# Reshaping a nanobody against a Symbiobacterium acetyltransferase

A tryptophan, with its broad indole ring, sits on a helix of the target, a putative acetyltransferase from Symbiobacterium. Charged and polar residues share that helix, and nearby strands add valine and phenylalanine side chains. The binder was a 121-residue nanobody, varied by a script in successive trials, each made from and compared with the best version so far, called the working design. Every structure and outcome here was computed, and none was measured.

Target sequence: MVEVRFWRLNDLPWLLHMAAVTDWEIMNPTDRAVARPEVVQANAHRNLLATLASPGGTAFVADDGGRPVGFLLIGIRPDDRTGEWQGYMADIYLLPEYRGKGIAKRLHEAGEWYLRQLGIRRITNWVHATNPLGQKASQARGFRVWGVMMEKLLTG

Starting nanobody: QVQLQESGGGLVQAGGSLRLSCAASGRIDRLHAVGWYRQAPGKERELVATILRSGVKLYADSVRGRFTIARDNAKNTVYLQMNSLNPEDTAVYYCNAQRRKSGTGDLRDYWGQGTQVTVSS

Co-folded model of the target and the binder:
Amino acid sequence: MVEVRFWRLNDLPWLLHMAAVTDWEIMNPTDRAVARPEVVQANAHRNLLATLASPGGTAFVADDGGRPVGFLLIGIRPDDRTGEWQGYMADIYLLPEYRGKGIAKRLHEAGEWYLRQLGIRRITNWVHATNPLGQKASQARGFRVWGVMMEKLLTG
Amino acid sequence: QVQLQESGGGLVQAGGSLRLSCAASGRIDRLHAVGWYRQAPGKERELVATILRSGVKLYADSVRGRFTIARDNAKNTVYLQMNSLNPEDTAVYYCNAQRRKSGTGDLRDYWGQGTQVTVSS
């Protein structure tokens, strides 16, 4: 039976590994074609550790009989314009064989509960334009598009 | 409105066990969360364990492995089994129920009166 729980220190090696896997998996093809895997891994590790060490930062783990099978990373940061403290769900990941079973919804429920205890009234996440399924999943959990980040490549 | 009544507190020696009960006046399976908090003298009230609507159980690090939360939806009761108690567990234990407010997204908290747990060395 899969349980959702707070992360523990013993989860850290698994979380570090999966943060890197997650970042690599969601990277768009243009970026992946030029990305250096060791740099992506180092950045994923740094981001995870910084988030967990920050005030209010935490993670939830989906645990199948002692084996981690998914996670949700949570941080708190001020809005760039207003300074309002808001939560962000930095990463959510499930091993492929655990998807489509309601586990992500339970991870989100735990994360939302946690942020509400801190008095947080807004949660943000980031979904790449190349991930329409992720956008649909976020909208089903009550997110709406708040803004878009646009790119212009200066090549050639 | 949710009314909550705790029972099962008392005095116990270190290493002992207690089971707290919290009877609710209404259904607990629709609540955002239902669970236990505690407050020791001079300290802030802190989470002990809570059960979310879906049945997800969350524990504070200090009690993980020693305490077990359970709910009985038919009896509208939540239980806290406390094993391997130590003096640092001494506190007033409060049952808490959380319901989402319509319109604002905030939580409405309901609290019991509290039950004293004292663990002697």

Residues are numbered sequentially along each chain, without an antibody numbering scheme. Replacements always refer to the nanobody, and CDR1, CDR2 and CDR3 are its variable loops.

## Trial 1: Thr50Leu

Thr50, in CDR2, rested against the target's Trp113. With leucine there, the modelled interface deteriorated sharply, and no reliable binding pose emerged. Leucine is more hydrophobic but also longer, so the space beside the indole may have been too tight for it.

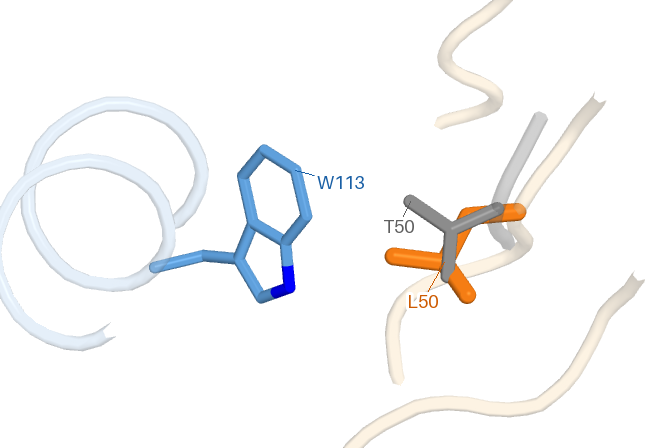
Thr50Leu beside Trp113, with the old side chain gray, the new one orange and the target blue. In every panel, a dashed line is a polar contact in that particular model; the text goes by what most predictions agree on, which may be fewer bonds.

## Trial 2: Ser54Thr

Ser54 in CDR2 made two hydrogen bonds to the target's Glu109, one involving backbone. Changing it to threonine had a large negative predicted effect. Yet threonine kept both bonds and added packing against Glu109, so the contacts did not explain the loss.

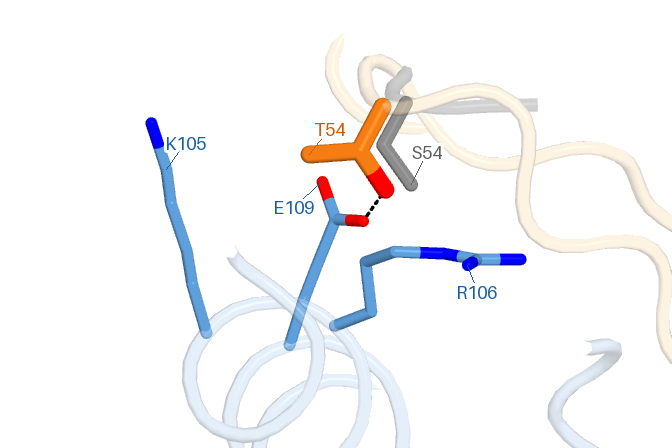
Ser54Thr with target residues Lys105, Arg106 and Glu109.

## Trial 3: Val56Ile and Gly105Leu

Val56 in CDR2 lay against the target's Val4 and Arg106, while Gly105 in CDR3 made a backbone hydrogen bond to its Arg116. The pair of replacements came out far behind in the prediction, with no convincing placement on the target. Both added bulk, and losing glycine also restricts a backbone, but either could have been responsible.

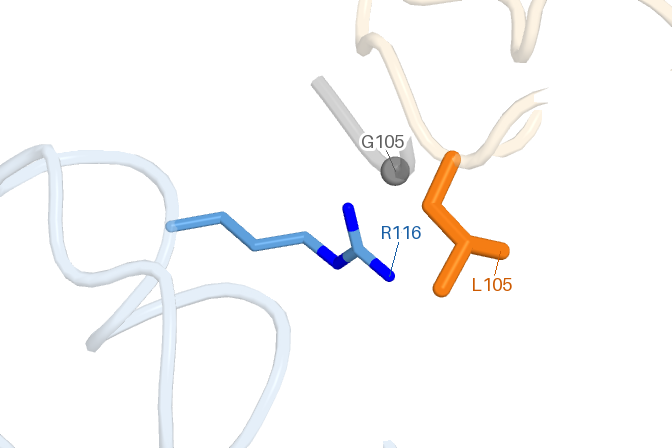
Gly105Leu near target Arg116, with the variant laid onto the earlier design's pose.

## Trial 4: Ser54Tyr

Here tyrosine replaced the serine that bonded twice to the target's Glu109. The modelled interaction became much weaker. Tyr54 kept the backbone bond and leaned on Glu109, but lost the other hydrogen bond. That loss was an incomplete explanation at best, since threonine had kept the bond and also fared poorly.

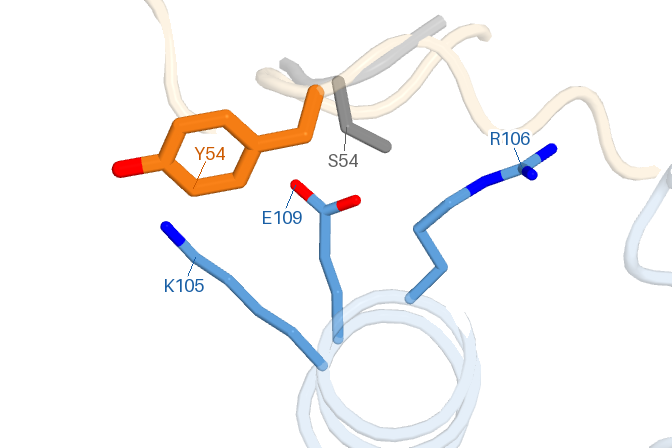
Ser54Tyr with target residues Lys105, Arg106 and Glu109.

## Trial 5: Leu58Val

Leu58 in CDR2 touched the target's Arg5, Phe60 and Trp113, linking the strands to the helix. Shortening it to valine was predicted to be very harmful, and the binding pose became uncertain. Valine probably could not reach across this largely aromatic patch as leucine did.

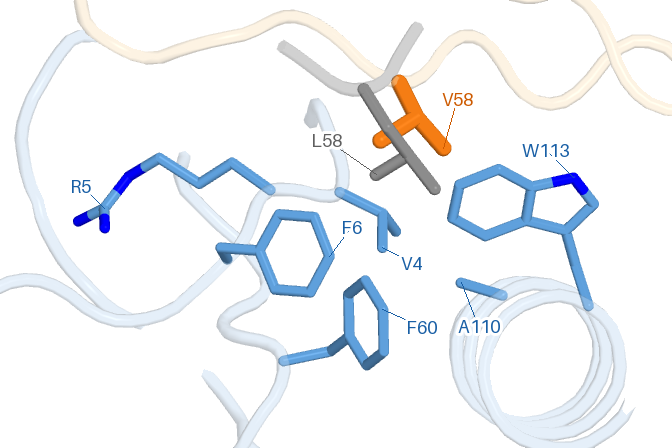
Leu58Val among target residues Val4, Arg5, Phe6, Phe60, Ala110 and Trp113.

## Trial 6: Leu52His

Leu52 in CDR2 lay along the target helix, against Glu109, Ala110 and Trp113. With histidine, the design fell far behind in the prediction and had no dependable pose. A flat, polar ring was presumably a poor substitute for an aliphatic side chain nestled between alanine and tryptophan.

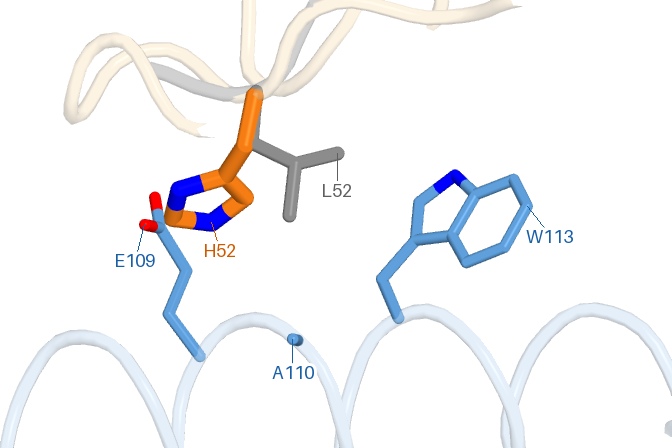
Leu52His near target Glu109, Ala110 and Trp113, with the variant laid onto the earlier design's pose.

## Trial 7: Ser54Leu, Leu58Pro and Leu107Ile

These replacements involved the serine bonded to target Glu109, the leucine touching Arg5, Phe60 and Trp113, and CDR3's Leu107, which lay against Arg116. Together they had a strongly negative predicted effect, leaving the complex without a settled arrangement. Proline was a natural suspect, since it shortens the reach of position 58 and removes a backbone hydrogen-bond donor, but no replacement was isolated.

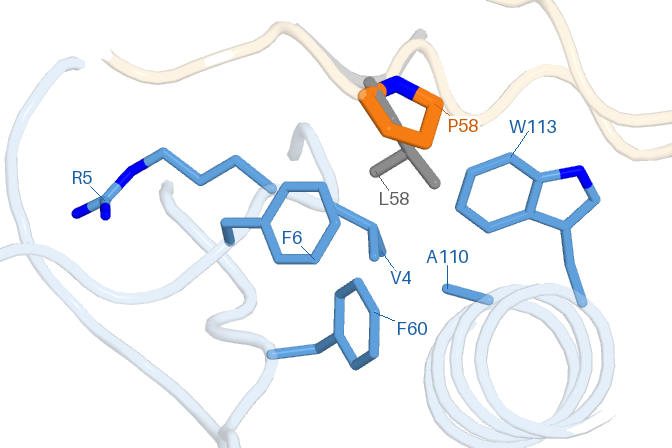
Leu58Pro near target Val4, Arg5, Phe6, Phe60, Ala110 and Trp113, with the variant laid onto the earlier design's pose.

## Trial 8: Arg53Gly, Lys101Asn and Leu107Tyr

Arg53 in CDR2 made a backbone hydrogen bond to the target's Glu109. In CDR3, Lys101 had no lasting target contact, and Leu107 rested on Arg116. The modelled interface improved, and this variant became the working design.

Gly53 preserved the backbone bond, Asn101 remained out of steady contact, and Tyr107 lay against Arg116. That arginine also gained a hydrogen bond from the nanobody's Gln98 and a salt bridge from its Asp109. Aromatic rings pair well with arginine, and shedding two positive charges may have suited this arginine-rich site, though credit could not be divided among the three.

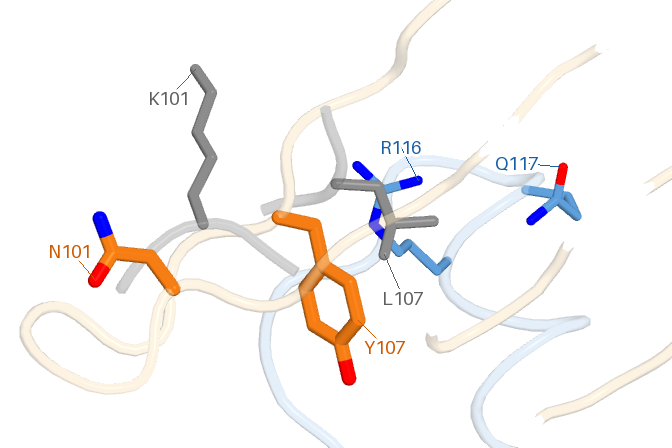
Leu107Tyr and Lys101Asn with target residues Arg116 and Gln117.

## Trial 9: Gln98Glu

In the working design, Gln98 of CDR3 was hydrogen-bonded to the target's Arg116. Glutamate came out ahead in the prediction and was carried forward. It packed against Arg116 and formed a salt bridge with it, while the bridge from the nanobody's Asp109 disappeared. Glutamate has nearly the shape of glutamine, so the gain probably came from putting a negative charge where the side chain already fitted.

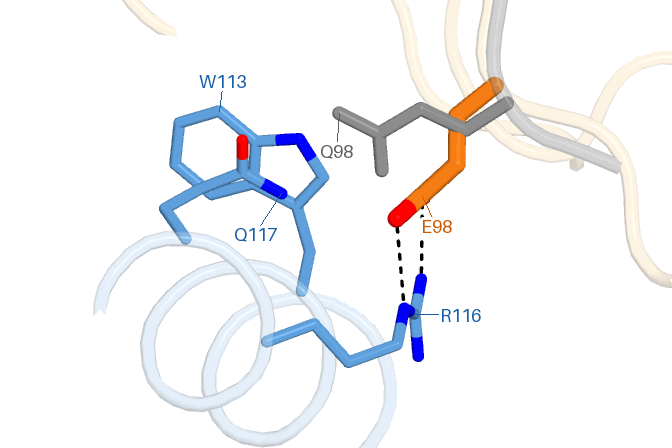
Gln98Glu with target residues Trp113, Arg116 and Gln117.

## Trial 10: Ala33Leu, Thr50Ile and Glu98Asn

Ala33 in CDR1 grazed the target's Trp113, Thr50 rested against it, and Glu98 held the salt bridge to Arg116. With all three replaced, the modelled interaction weakened drastically and no trustworthy pose remained. Two larger side chains may have crowded the tryptophan, echoing Thr50Leu, while asparagine gave up the charge facing Arg116. Any of these could have contributed.

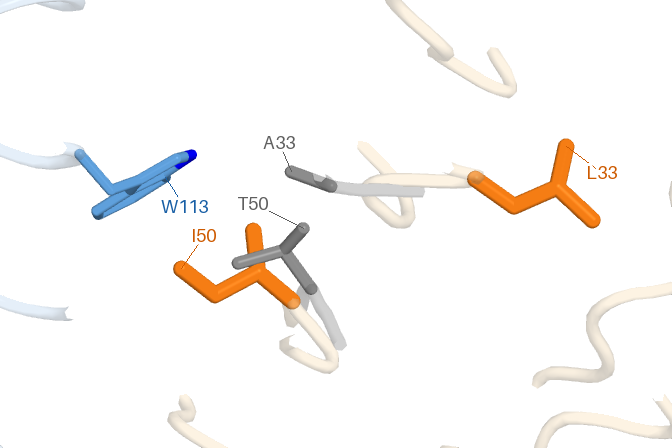
Thr50Ile and Ala33Leu near target Trp113, with the variant laid onto the earlier design's pose.

## Trial 11: His32Asn and Val56Thr

His32 in CDR1 only brushed the target's Arg116, and Val56 sat against its Val4 and Arg106. The predicted effect was positive, and both replacements entered the working design.

Asn32 stayed at the fringe of the interface. Thr56 kept the Val4 contact and hydrogen-bonded to Arg106, while the framework's Leu47 gained contact with target Phe6. Threonine resembles valine with one methyl exchanged for a hydroxyl, which suits a spot between a nonpolar and a charged neighbour. That is a plausible source of the gain, although a contribution from Asn32 could not be excluded.

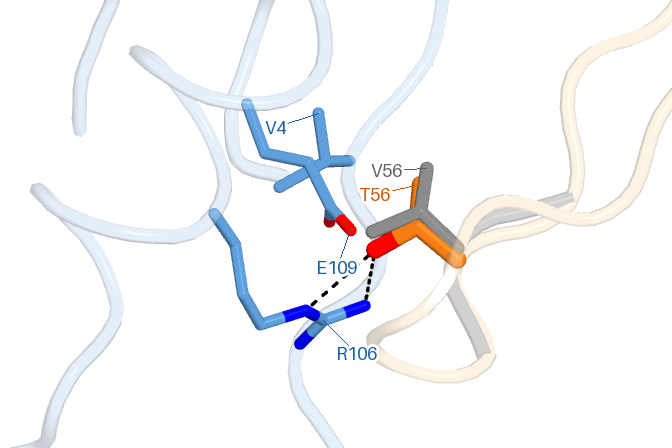
Val56Thr with target residues Val4, Arg106 and Glu109.

## Trial 12: Leu58Phe

By now Leu58 touched the target's Phe6 as well as Arg5, Phe60 and Trp113. Phenylalanine was predicted to be harmful and was not kept. The ring retained those neighbours and reached Ala110, but the framework's Leu47 lost contact with target Phe6, and Arg64 no longer packed against target Arg8. The larger side chain may have nudged the framework away, so that local gains cost contacts elsewhere.

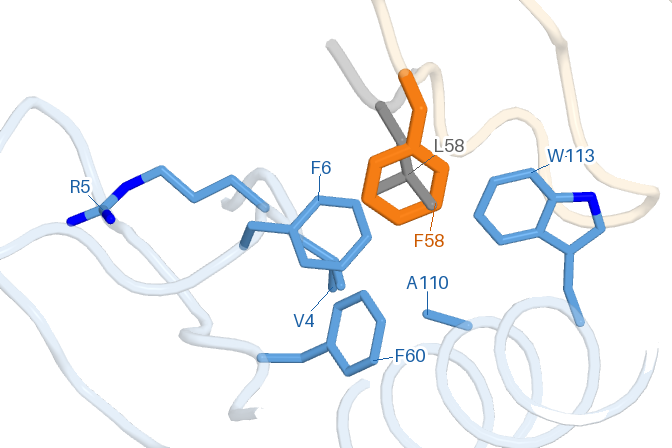
Leu58Phe among target residues Val4, Arg5, Phe6, Phe60, Ala110 and Trp113.

## Trial 13: Ser54Leu and Lys57Arg

Ser54 still made its two bonds to the target's Glu109, and Lys57 in CDR2 lightly touched Val4. The pair was predicted to be harmless but no help, so the working design stood.

Leu54 kept the backbone bond and traded the other for packing against target Lys105, Arg106 and Glu109. Arg57 merely skimmed Glu3 and Val4. Serine was therefore dispensable in this setting, and size alone could not explain the earlier results with threonine and tyrosine. The intervening replacements, or Arg57, may have made the difference.

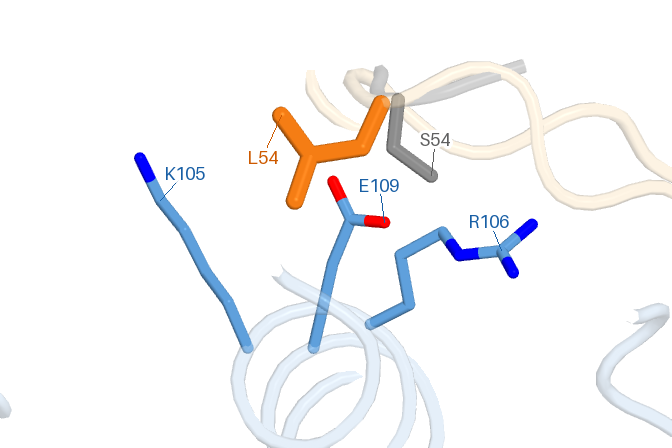
Ser54Leu with target residues Lys105, Arg106 and Glu109.

## Trial 14: Asp109Asn

The nanobody's Asp109, in CDR3, had lacked a steady target contact since Glu98 was introduced. Asparagine left the modelled interaction about the same and was not adopted. It made only glancing contact with target Gln117. The aspartate's charge apparently mattered little once Glu98 was paired with Arg116.

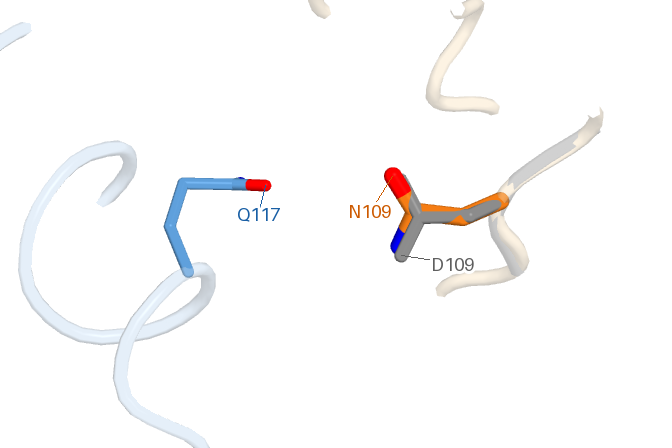
Asp109Asn near target Gln117.

## Trial 15: Leu58Phe, Tyr59Arg and Asp106Glu

Leu58 lay against target Arg5, Phe6, Phe60 and Trp113, and neighbouring Tyr59 grazed Phe6. Asp106 in CDR3, initially salt-bridged to target Arg121, no longer had a steady partner. The variant came out behind in the prediction and was set aside.

Phe58 additionally reached Val4 and Ala110, while Arg59 and Glu106 made no lasting contacts. The packing of Leu47 and Arg64 against target Phe6 and Arg8 was lost again. This matched Leu58Phe alone, pointing to phenylalanine as the likely cause.

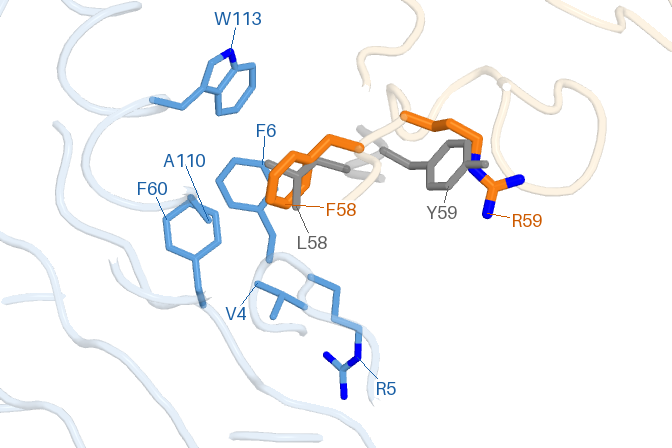
Leu58Phe and Tyr59Arg with target residues Val4, Arg5, Phe6, Phe60, Ala110 and Trp113.

## The resulting design

The best design overall came from trial 11 and carried His32Asn, Arg53Gly, Val56Thr, Gln98Glu, Lys101Asn and Leu107Tyr. It came out far ahead of the starting nanobody in the prediction, with a confidently modelled interface.

Final nanobody: QVQLQESGGGLVQAGGSLRLSCAASGRIDRLNAVGWYRQAPGKERELVATILGSGTKLYADSVRGRFTIARDNAKNTVYLQMNSLNPEDTAVYYCNAERRNSGTGDYRDYWGQGTQVTVSS

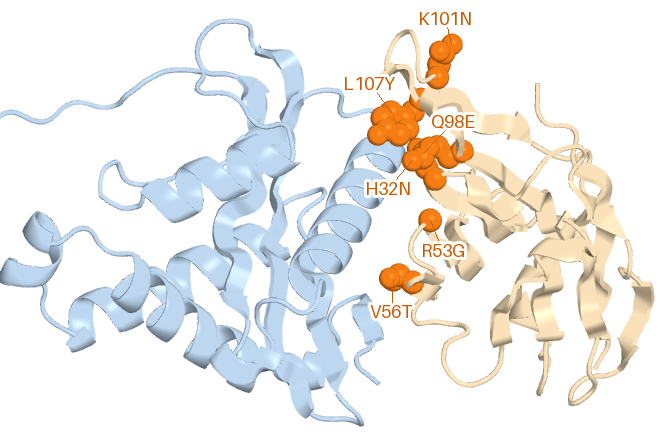
The whole final complex, with the target pale blue, the nanobody pale orange and side chains that differ from the start as orange spheres.

## What this target wants from a binder

The predictions favor closely fitted side chains around the target's Trp113, supplied by the nanobody's Leu47, Thr50, Leu52 and Leu58. Position 50 appears to need a compact residue and position 52 a nonpolar one. At 58, leucine did better than both the smaller valine and the larger phenylalanine.

Around that core, they favor matched polar partners. Glu98 has the clearest support, pairing with target Arg116, which Tyr107 also packs against. Glu98 and the framework's Tyr37 both hydrogen-bond to target Gln117. Thr56 offers a nonpolar side to Val4 and a hydrogen bond to Arg106, while positions 53 and 54 hold target Glu109 through backbone bonds. Serine remains a sound choice at 54, although leucine was tolerated alongside Arg57.

The predictions argue against extra bulk beside the tryptophan, histidine at 52, and threonine or tyrosine at 54, at least in the starting design. They also discourage enlarging a side chain for added contacts when its neighbours lose theirs.